# Antibody Fv variants against a Microbacteriaceae cupin protein

The binder covers a surface made of a short helix, the loop that follows it, and neighbouring strands bearing both acidic and hydrophobic side chains. The target is an (S)-ureidoglycine aminohydrolase cupin domain-containing protein from Microbacteriaceae, and the binder is an antibody Fv. All structures and changes in binding described here come from computation, not experiment.

Target sequence: MFPETFMADAASLTLSNTPVPAAQVVAGSPFTGSAVLGDWGGKELGVWQMTPGEMTDVEADELCVILSGSGMVHRQIGGETVQQPLVPGAVFALLDGEETLWVVTETVRKVYLA

Starting design: VH: DVQLQESGPSLVKPSQTLSLTCSVTGDTEDVQIMSWIRKFPGNRLEYMGFVFLRRLTLYNPSLKSRISITRDTSKNQYYLDLNSVTTEDTATYYCANNNLDYWGQGTLVTVSA VL: DIVLTQSPATLSVTPGNSVSLSCRASQSLDNYLHWYQQKSHESPRLLIKYASTLESGIPSRFSGSGSGTDFTLSINSVETEDFGMYFCQQAYISIKTFGGGTKLEIK

Numbering is sequential along each chain. H: and L: mark the binder's heavy and light chains, and unprefixed residues belong to the target. Each variant is built on and compared with the reference, the best design so far.

## 1. CDR-H2, CDR-L1 and CDR-L3

Combining H:Arg54→Asn, L:Tyr32→Asn and L:Tyr92→Lys increases predicted affinity. H:Asn54 replaces a salt bridge to Glu99 with a side-chain hydrogen bond and keeps its backbone bond, while H:Arg55 gains contact with Gln76 and a bond to the Gly97 backbone. L:Asn32 still rests on Gly28 but leaves Ser29, and L:Lys92 remains peripheral. The salt bridge appears dispensable, though no single mutation can be credited. This variant becomes the reference.

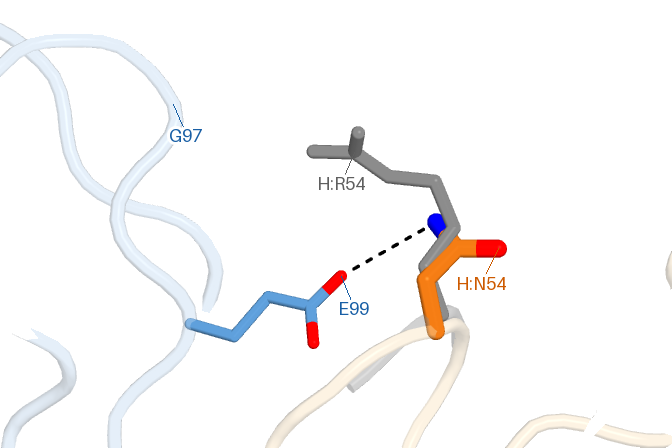
H:Arg54→Asn beside Gly97 and Glu99, with the old side chain in gray, the new one in orange and target residues in blue. Here and below, any dashes link polar atoms that lie close in one sampled model; some don't hold up in repeat predictions, and the text doesn't count them.

## 2. CDR-H1 and CDR-H2

With H:Ile33→Pro, H:Phe50→Tyr and H:Leu58→Lys, predicted binding is weaker. The binder shifts: H:Pro33 adds Val26 to its Thr56 contact, H:Tyr50 moves from Val26 to Leu101, and H:Lys58 only grazes Glu54. H:Phe52 loses Asp57 and Val58, and H:Asn54 loses its backbone bond to Glu99, suggesting that CDR-H2 is less well seated.

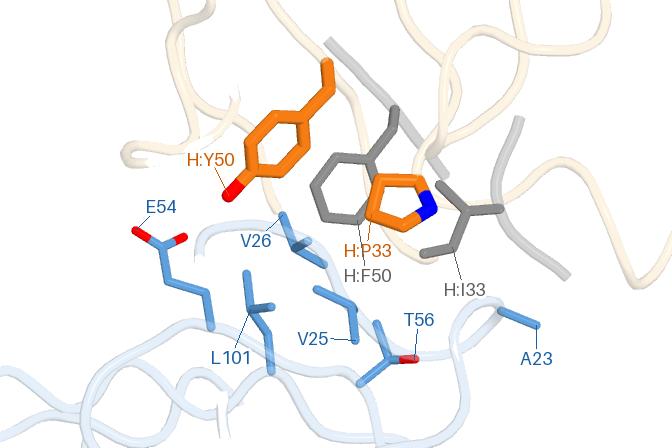
H:Ile33→Pro and H:Phe50→Tyr with Val26, Thr56 and Leu101.

## 3. CDR-H1 and CDR-H2

H:Ile33→Val, H:Phe52→Met and H:Leu58→Ile together are expected to reduce affinity. The shorter H:Val33 nearly loses Thr56. H:Met52 keeps Thr56 and Glu99 but lies against Thr100 and Leu101 instead of Asp57 and Val58. H:Ile58 packs more closely on His74 and Leu101, which apparently does not compensate.

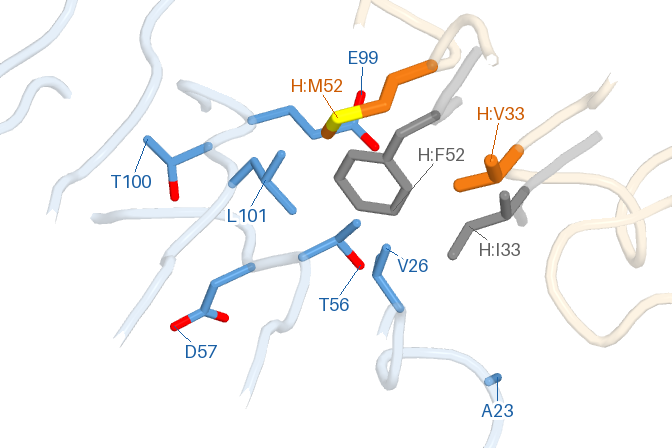
H:Phe52→Met and H:Ile33→Val with Thr56, Asp57, Glu99, Thr100 and Leu101.

## 4. CDR-H2

Predicted affinity decreases sharply with H:Phe52→Tyr and H:Leu53→Gly. H:Tyr52 bonds to the Asp57 backbone but gives up packing on Asp57 and Val58, and H:Gly53 has no side chain to lay against Glu99. Hydrogen bonds from H:Asn54 and H:Arg55 to Glu99 also disappear. The added hydroxyl, the flexible glycine or both may unsettle the loop.

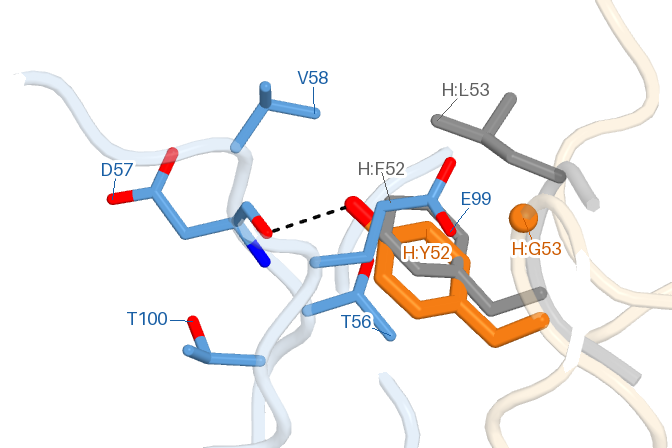
H:Phe52→Tyr and H:Leu53→Gly with Thr56, Asp57, Val58 and Glu99.

## 5. CDR-H2, CDR-L1 and CDR-L3

The variant carrying H:Phe50→Val, L:Asn32→Ser and L:Lys96→Phe has weaker predicted binding. H:Val50 no longer reaches Val26, and L:Ser32 only brushes Gly28 and Ser29. L:Phe96 packs on Ala27 in place of the lysine's bond to the Val26 backbone. H:Phe52 leaves Asp57 and Val58 for Val26 and Leu101, perhaps drawn toward the space that the H:Phe50 ring vacates.

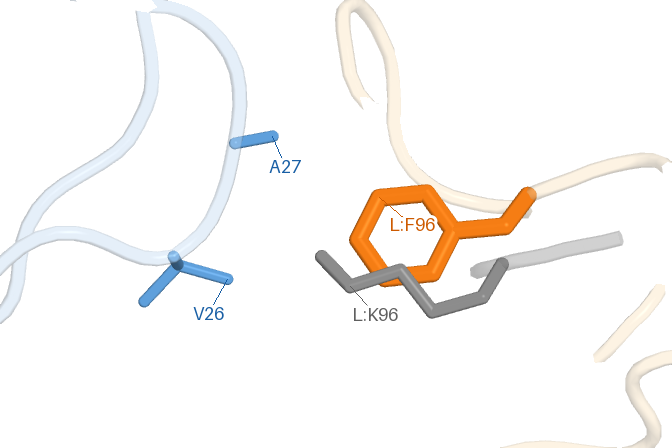
L:Lys96→Phe beside Val26 and Ala27.

## 6. CDR-H3 and CDR-L3

Introducing H:Asn99→Ser, L:Ala91→Gly and L:Ser94→Phe decreases predicted affinity. The backbone bonds from L:Gly91 to Gly28 and from L:Phe94 to Glu54 persist, but the serine hydroxyl's bond to Glu54 is gone. H:Ser99 loses the bond to the Ala22 backbone, although H:Asn98 now bonds to the Ala22 and Val25 backbones. A nonpolar ring is plausibly a poor neighbour for the Glu54 carboxylate.

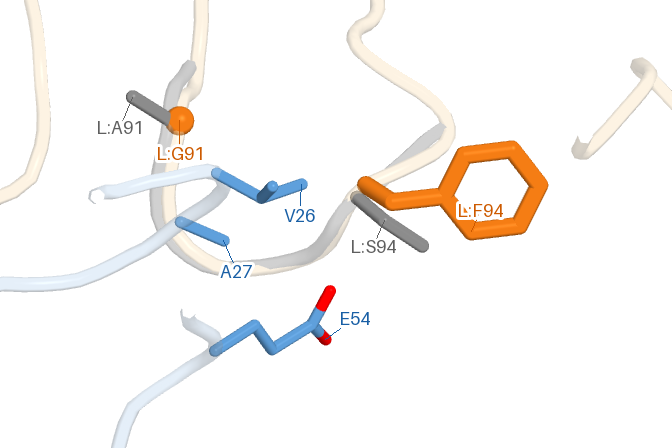
L:Ser94→Phe and L:Ala91→Gly with Val26, Ala27 and Glu54.

## 7. CDR-H2 and CDR-L3

H:Phe50→Trp, H:Phe52→Asn and L:Ser94→Tyr are expected to reduce affinity greatly. The complex cannot be modelled with confidence, so the new contacts are unknown. The mutations enlarge the ring on Val26, remove the ring spanning Thr56 to Val58, and put a bulky residue where serine bonds to Glu54. Any of these could disturb the fit.

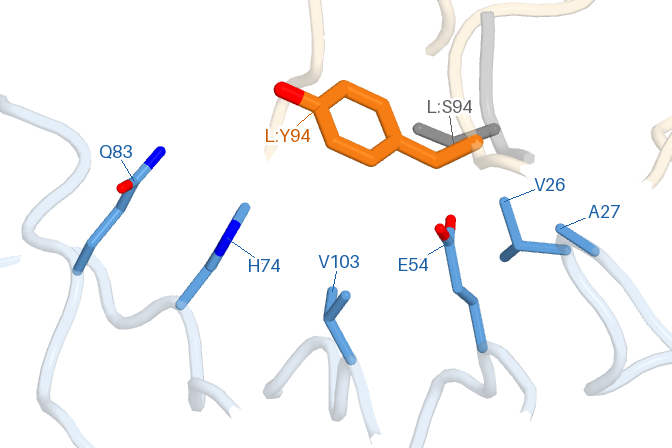
L:Ser94→Tyr with Val26, Ala27, Glu54 and His74.

## 8. CDR-H2, CDR-L2 and CDR-L3

Predicted binding is much weaker with H:Leu56→Asp, L:Tyr50→Asn and L:Ser94→Ile. No reliable binding arrangement emerges. In the reference, H:Leu56 packs on Glu99, Thr100 and Leu101, so aspartate would remove a hydrophobic contact and bring negative charge near Glu99. The light-chain mutations also remove hydroxyls that bond to the Gly28 backbone and to Glu54.

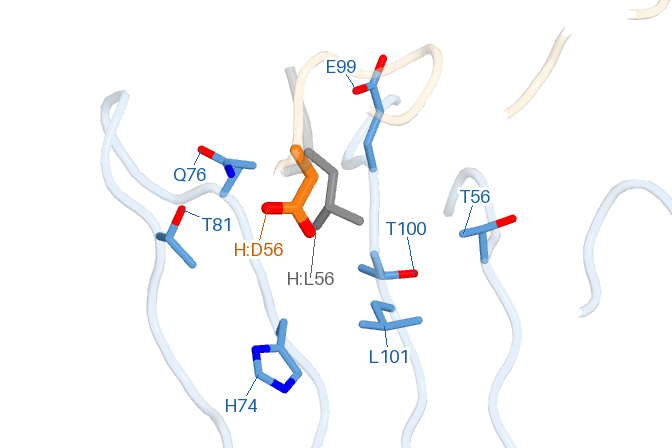
H:Leu56→Asp, laid onto the earlier design's pose, with His74, Gln76, Glu99, Thr100 and Leu101.

## 9. CDR-L1 and CDR-L3

Together, L:Asn32→Asp, L:Ser94→Ala and L:Lys96→Leu are expected to enhance affinity. L:Asp32 stays on Gly28, L:Ala94 keeps only the backbone bond to Glu54, and L:Leu96 lightly touches Val26 without bonding to it. The added packing is in the heavy chain: H:Gln32 on Ala23, H:Ile33 on Gln24 and H:Phe50 on Thr56. Removing a charge beside the hydrophobic Val26 may help, but the contacts do not establish this. The mutations carry forward into the new reference.

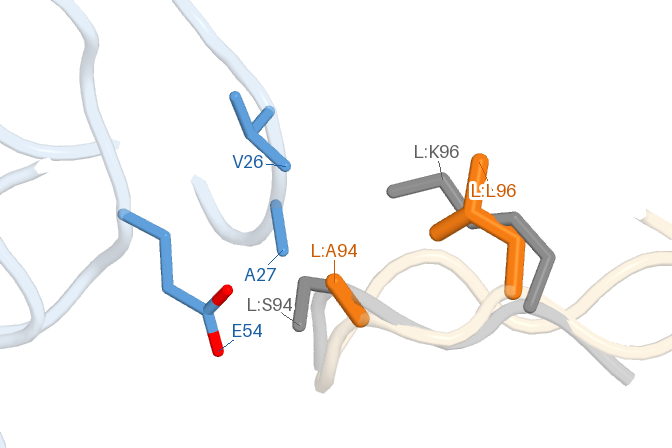
L:Ser94→Ala and L:Lys96→Leu with Val26, Ala27 and Glu54.

## 10. CDR-H2 and CDR-H3

Pairing H:Phe52→Lys with H:Asn98→Tyr decreases predicted affinity steeply. The binder's placement is too uncertain to assign contacts. Lysine might seem suited to Asp57 and Glu99, but it lacks the flat face that H:Phe52 presents to them. Tyrosine may also crowd Ala23, where the smaller H:Asn98 packs.

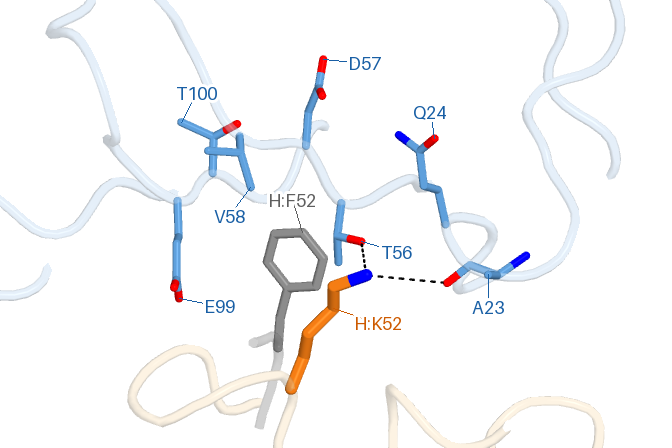
H:Phe52→Lys with Thr56, Asp57, Val58 and Glu99.

## 11. CDR-H1, CDR-H2 and CDR-L2

For H:Gln32→Asp, H:Phe52→Leu and L:Tyr50→Phe, predicted binding is far weaker. H:Leu52 retains Thr56 and Glu99 but not Asp57 or Val58, and H:Asp32 nearly loses Ala23. Without a hydroxyl, L:Phe50 cannot bond to the Gly28 backbone, and its contact with Ser29 fades. The H:Asn54 side-chain bond to Glu99 and the H:Arg55 bond to Gly97 also break, so the cost may be spread across the interface.

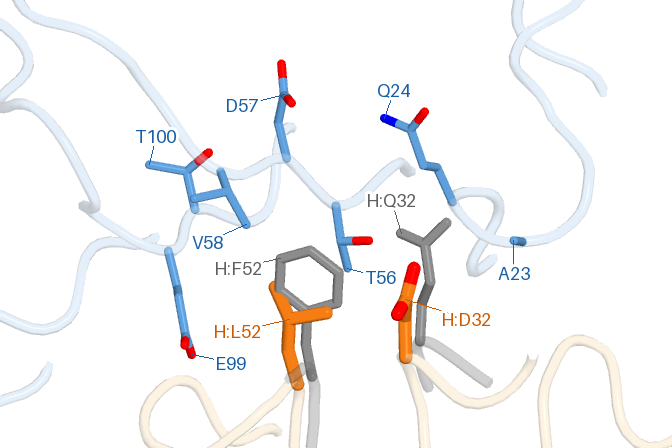
H:Phe52→Leu and H:Gln32→Asp with Ala23, Thr56, Asp57, Val58 and Glu99.

## 12. CDR-H2 and CDR-L3

A large decrease in predicted affinity follows H:Phe50→Met and L:Leu96→Phe. H:Met50 keeps Val26 but loses Thr56, and L:Phe96 packs on Ala27. As in variant 5, H:Phe52 moves toward Val26 and Leu101 and away from Asp57, while H:Ile33 loses its packing. Both variants remove the H:Phe50 ring and introduce L:Phe96, so either change could drive this rearrangement.

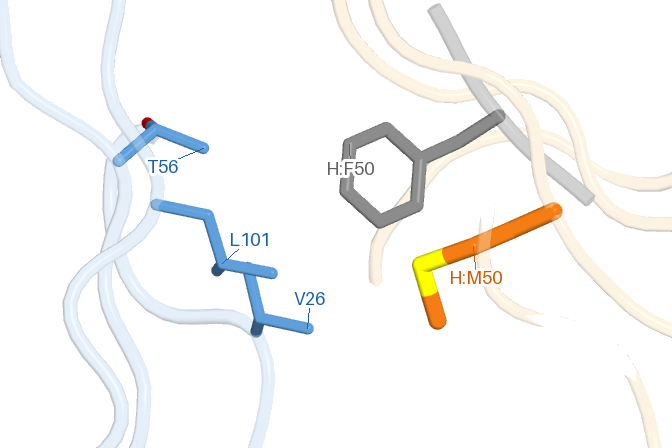
H:Phe50→Met with Val26, Thr56 and Leu101.

## 13. CDR-H2

H:Thr57→Asn with H:Leu58→Ile is expected to reduce affinity. H:Asn57 trades a glancing contact with Gln76 for one with Thr81, and H:Ile58 adds His74 to its packing on Leu101. Elsewhere, H:Gln32 leaves Ala23, H:Phe50 leaves Thr56, and H:Arg55 loses its bond to Gly97. As in variant 3, extra contact at this edge accompanies losses elsewhere.

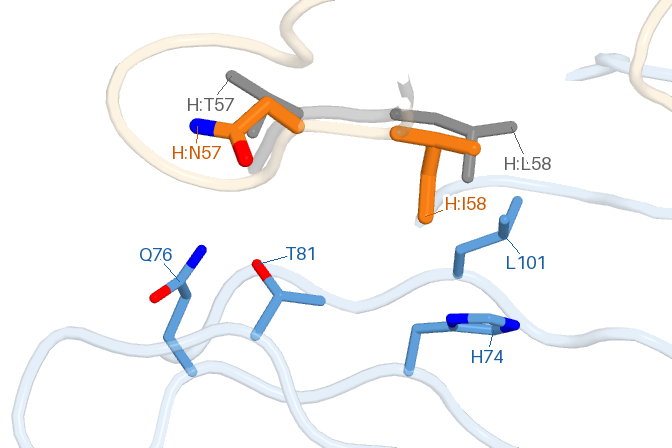
H:Leu58→Ile and H:Thr57→Asn with His74, Gln76, Thr81 and Leu101.

## 14. CDR-H2 and CDR-L3

Predicted affinity decreases markedly with H:Phe52→Leu and L:Leu96→Met. L:Met96 touches Val26 as lightly as leucine does, whereas H:Leu52 again fails to cover Asp57 and Val58. With the other contacts essentially unchanged, this is the clearest indication that H:Phe52 supplies shape and reach as well as hydrophobicity, although the mutation is not tested alone.

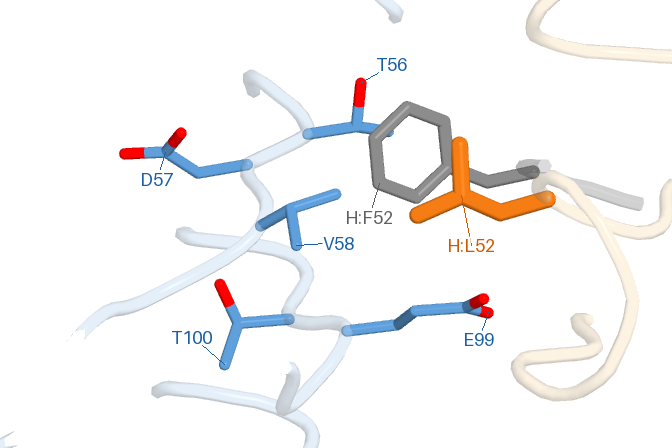
H:Phe52→Leu with Thr56, Asp57, Val58 and Glu99.

## 15. CDR-H3 and CDR-L3

With H:Asn99→Gln and L:Ala94→Ser, predicted binding is stronger. The longer H:Gln99 packs on Ala22, which asparagine only skims, and the restored L:Ser94 hydroxyl bonds to Glu54 again. H:Asn98 gains a bond to the Ala22 backbone, and H:Leu53 and H:Arg55 regain packing on Glu99 and Gln76, respectively. Either mutation could account for the gain, and the variant becomes the reference.

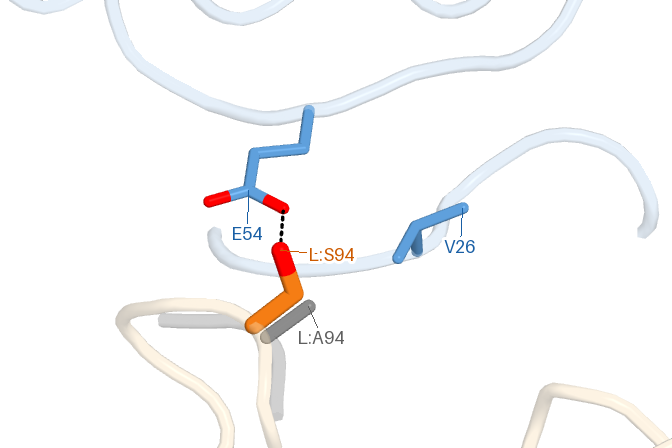
L:Ala94→Ser beside Val26 and Glu54.

## 16. CDR-H2 and CDR-L2

The combination of H:Phe50→Leu, H:Leu58→Tyr and L:Tyr50→Thr decreases predicted affinity. H:Leu50 holds Val26 but loses Leu101, while H:Tyr58 packs on His74 and Leu101. L:Thr50 loses even the tyrosine's light contact with Gly28 and Ser29, and H:Arg55 leaves Gln76. A ring at H:58 does not appear to offset those removed from H:50 and L:50.

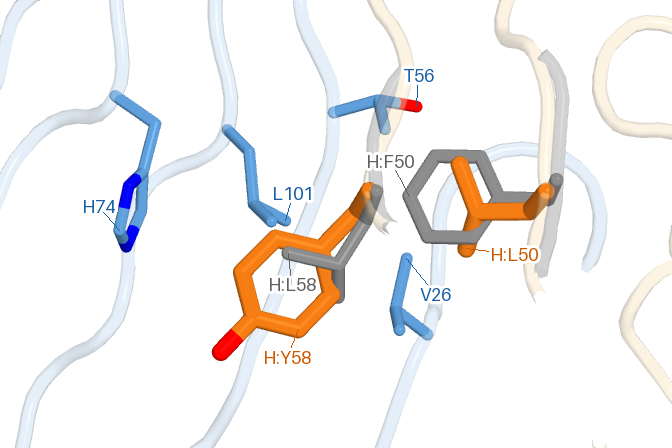
H:Phe50→Leu and H:Leu58→Tyr with Val26, Thr56, His74 and Leu101.

## The resulting design

Variant 15 is the best overall, with a confidently modelled interface and much stronger predicted binding than the start. Its net mutations are H:Arg54→Asn, H:Asn99→Gln, L:Tyr32→Asp, L:Tyr92→Lys and L:Lys96→Leu.

Final design: VH: DVQLQESGPSLVKPSQTLSLTCSVTGDTEDVQIMSWIRKFPGNRLEYMGFVFLNRLTLYNPSLKSRISITRDTSKNQYYLDLNSVTTEDTATYYCANNQLDYWGQGTLVTVSA VL: DIVLTQSPATLSVTPGNSVSLSCRASQSLDNDLHWYQQKSHESPRLLIKYASTLESGIPSRFSGSGSGTDFTLSINSVETEDFGMYFCQQAKISILTFGGGTKLEIK

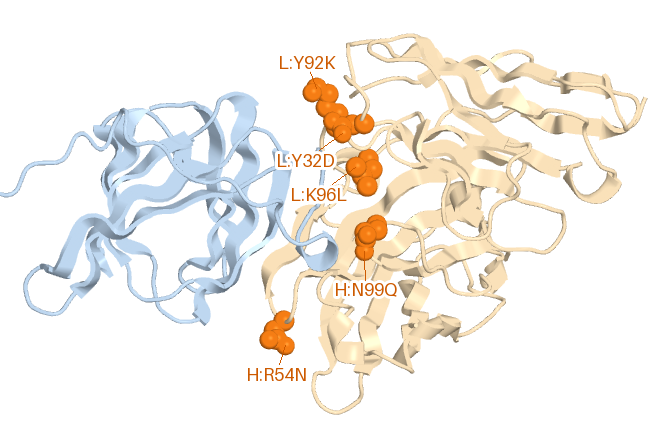
The whole final complex, with the target in pale blue, the binder in pale orange and side chains that differ from the start as orange spheres.

## What the predictions favor at this site

Because every variant combines mutations, preferences at single positions are inferences. On the strands, the predictions favor an interface carried by CDR-H2. H:Phe52 spans Thr56, Asp57, Val58 and Glu99, while H:Phe50 bridges Val26 and Leu101. Every variant replacing either ring has weaker predicted binding, even with another aromatic residue. Aliphatic side chains suit H:Ile33 on Gln24 and Thr56, H:Leu53 on Glu99, and H:Leu56 on His74, Thr100 and Leu101. Glu99 is held by hydrogen bonds from the backbone of H:Asn54 through H:Leu56 and from the H:Asn54 side chain, with no apparent need for the original salt bridge.

Along the helix and loop, the predictions favor polar side chains: H:Asn98 bonding to the Ala22 and Val25 backbones, H:Gln99 against Ala22, and L:Asp32 resting on Gly28 and bonding to Ser29. L:Ala91 bonds to Gly28 backbone to backbone. Beside Glu54, L:94 is best kept small, with serine adding a hydrogen bond, and leucine is the preferred residue at L:96.

The predictions argue against bulky residues at L:94, phenylalanine at L:96, glycine at H:53, aspartate at H:56 and replacement of L:Tyr50 or H:Leu58. Most consistently, they disfavor giving up H:Phe50 or H:Phe52.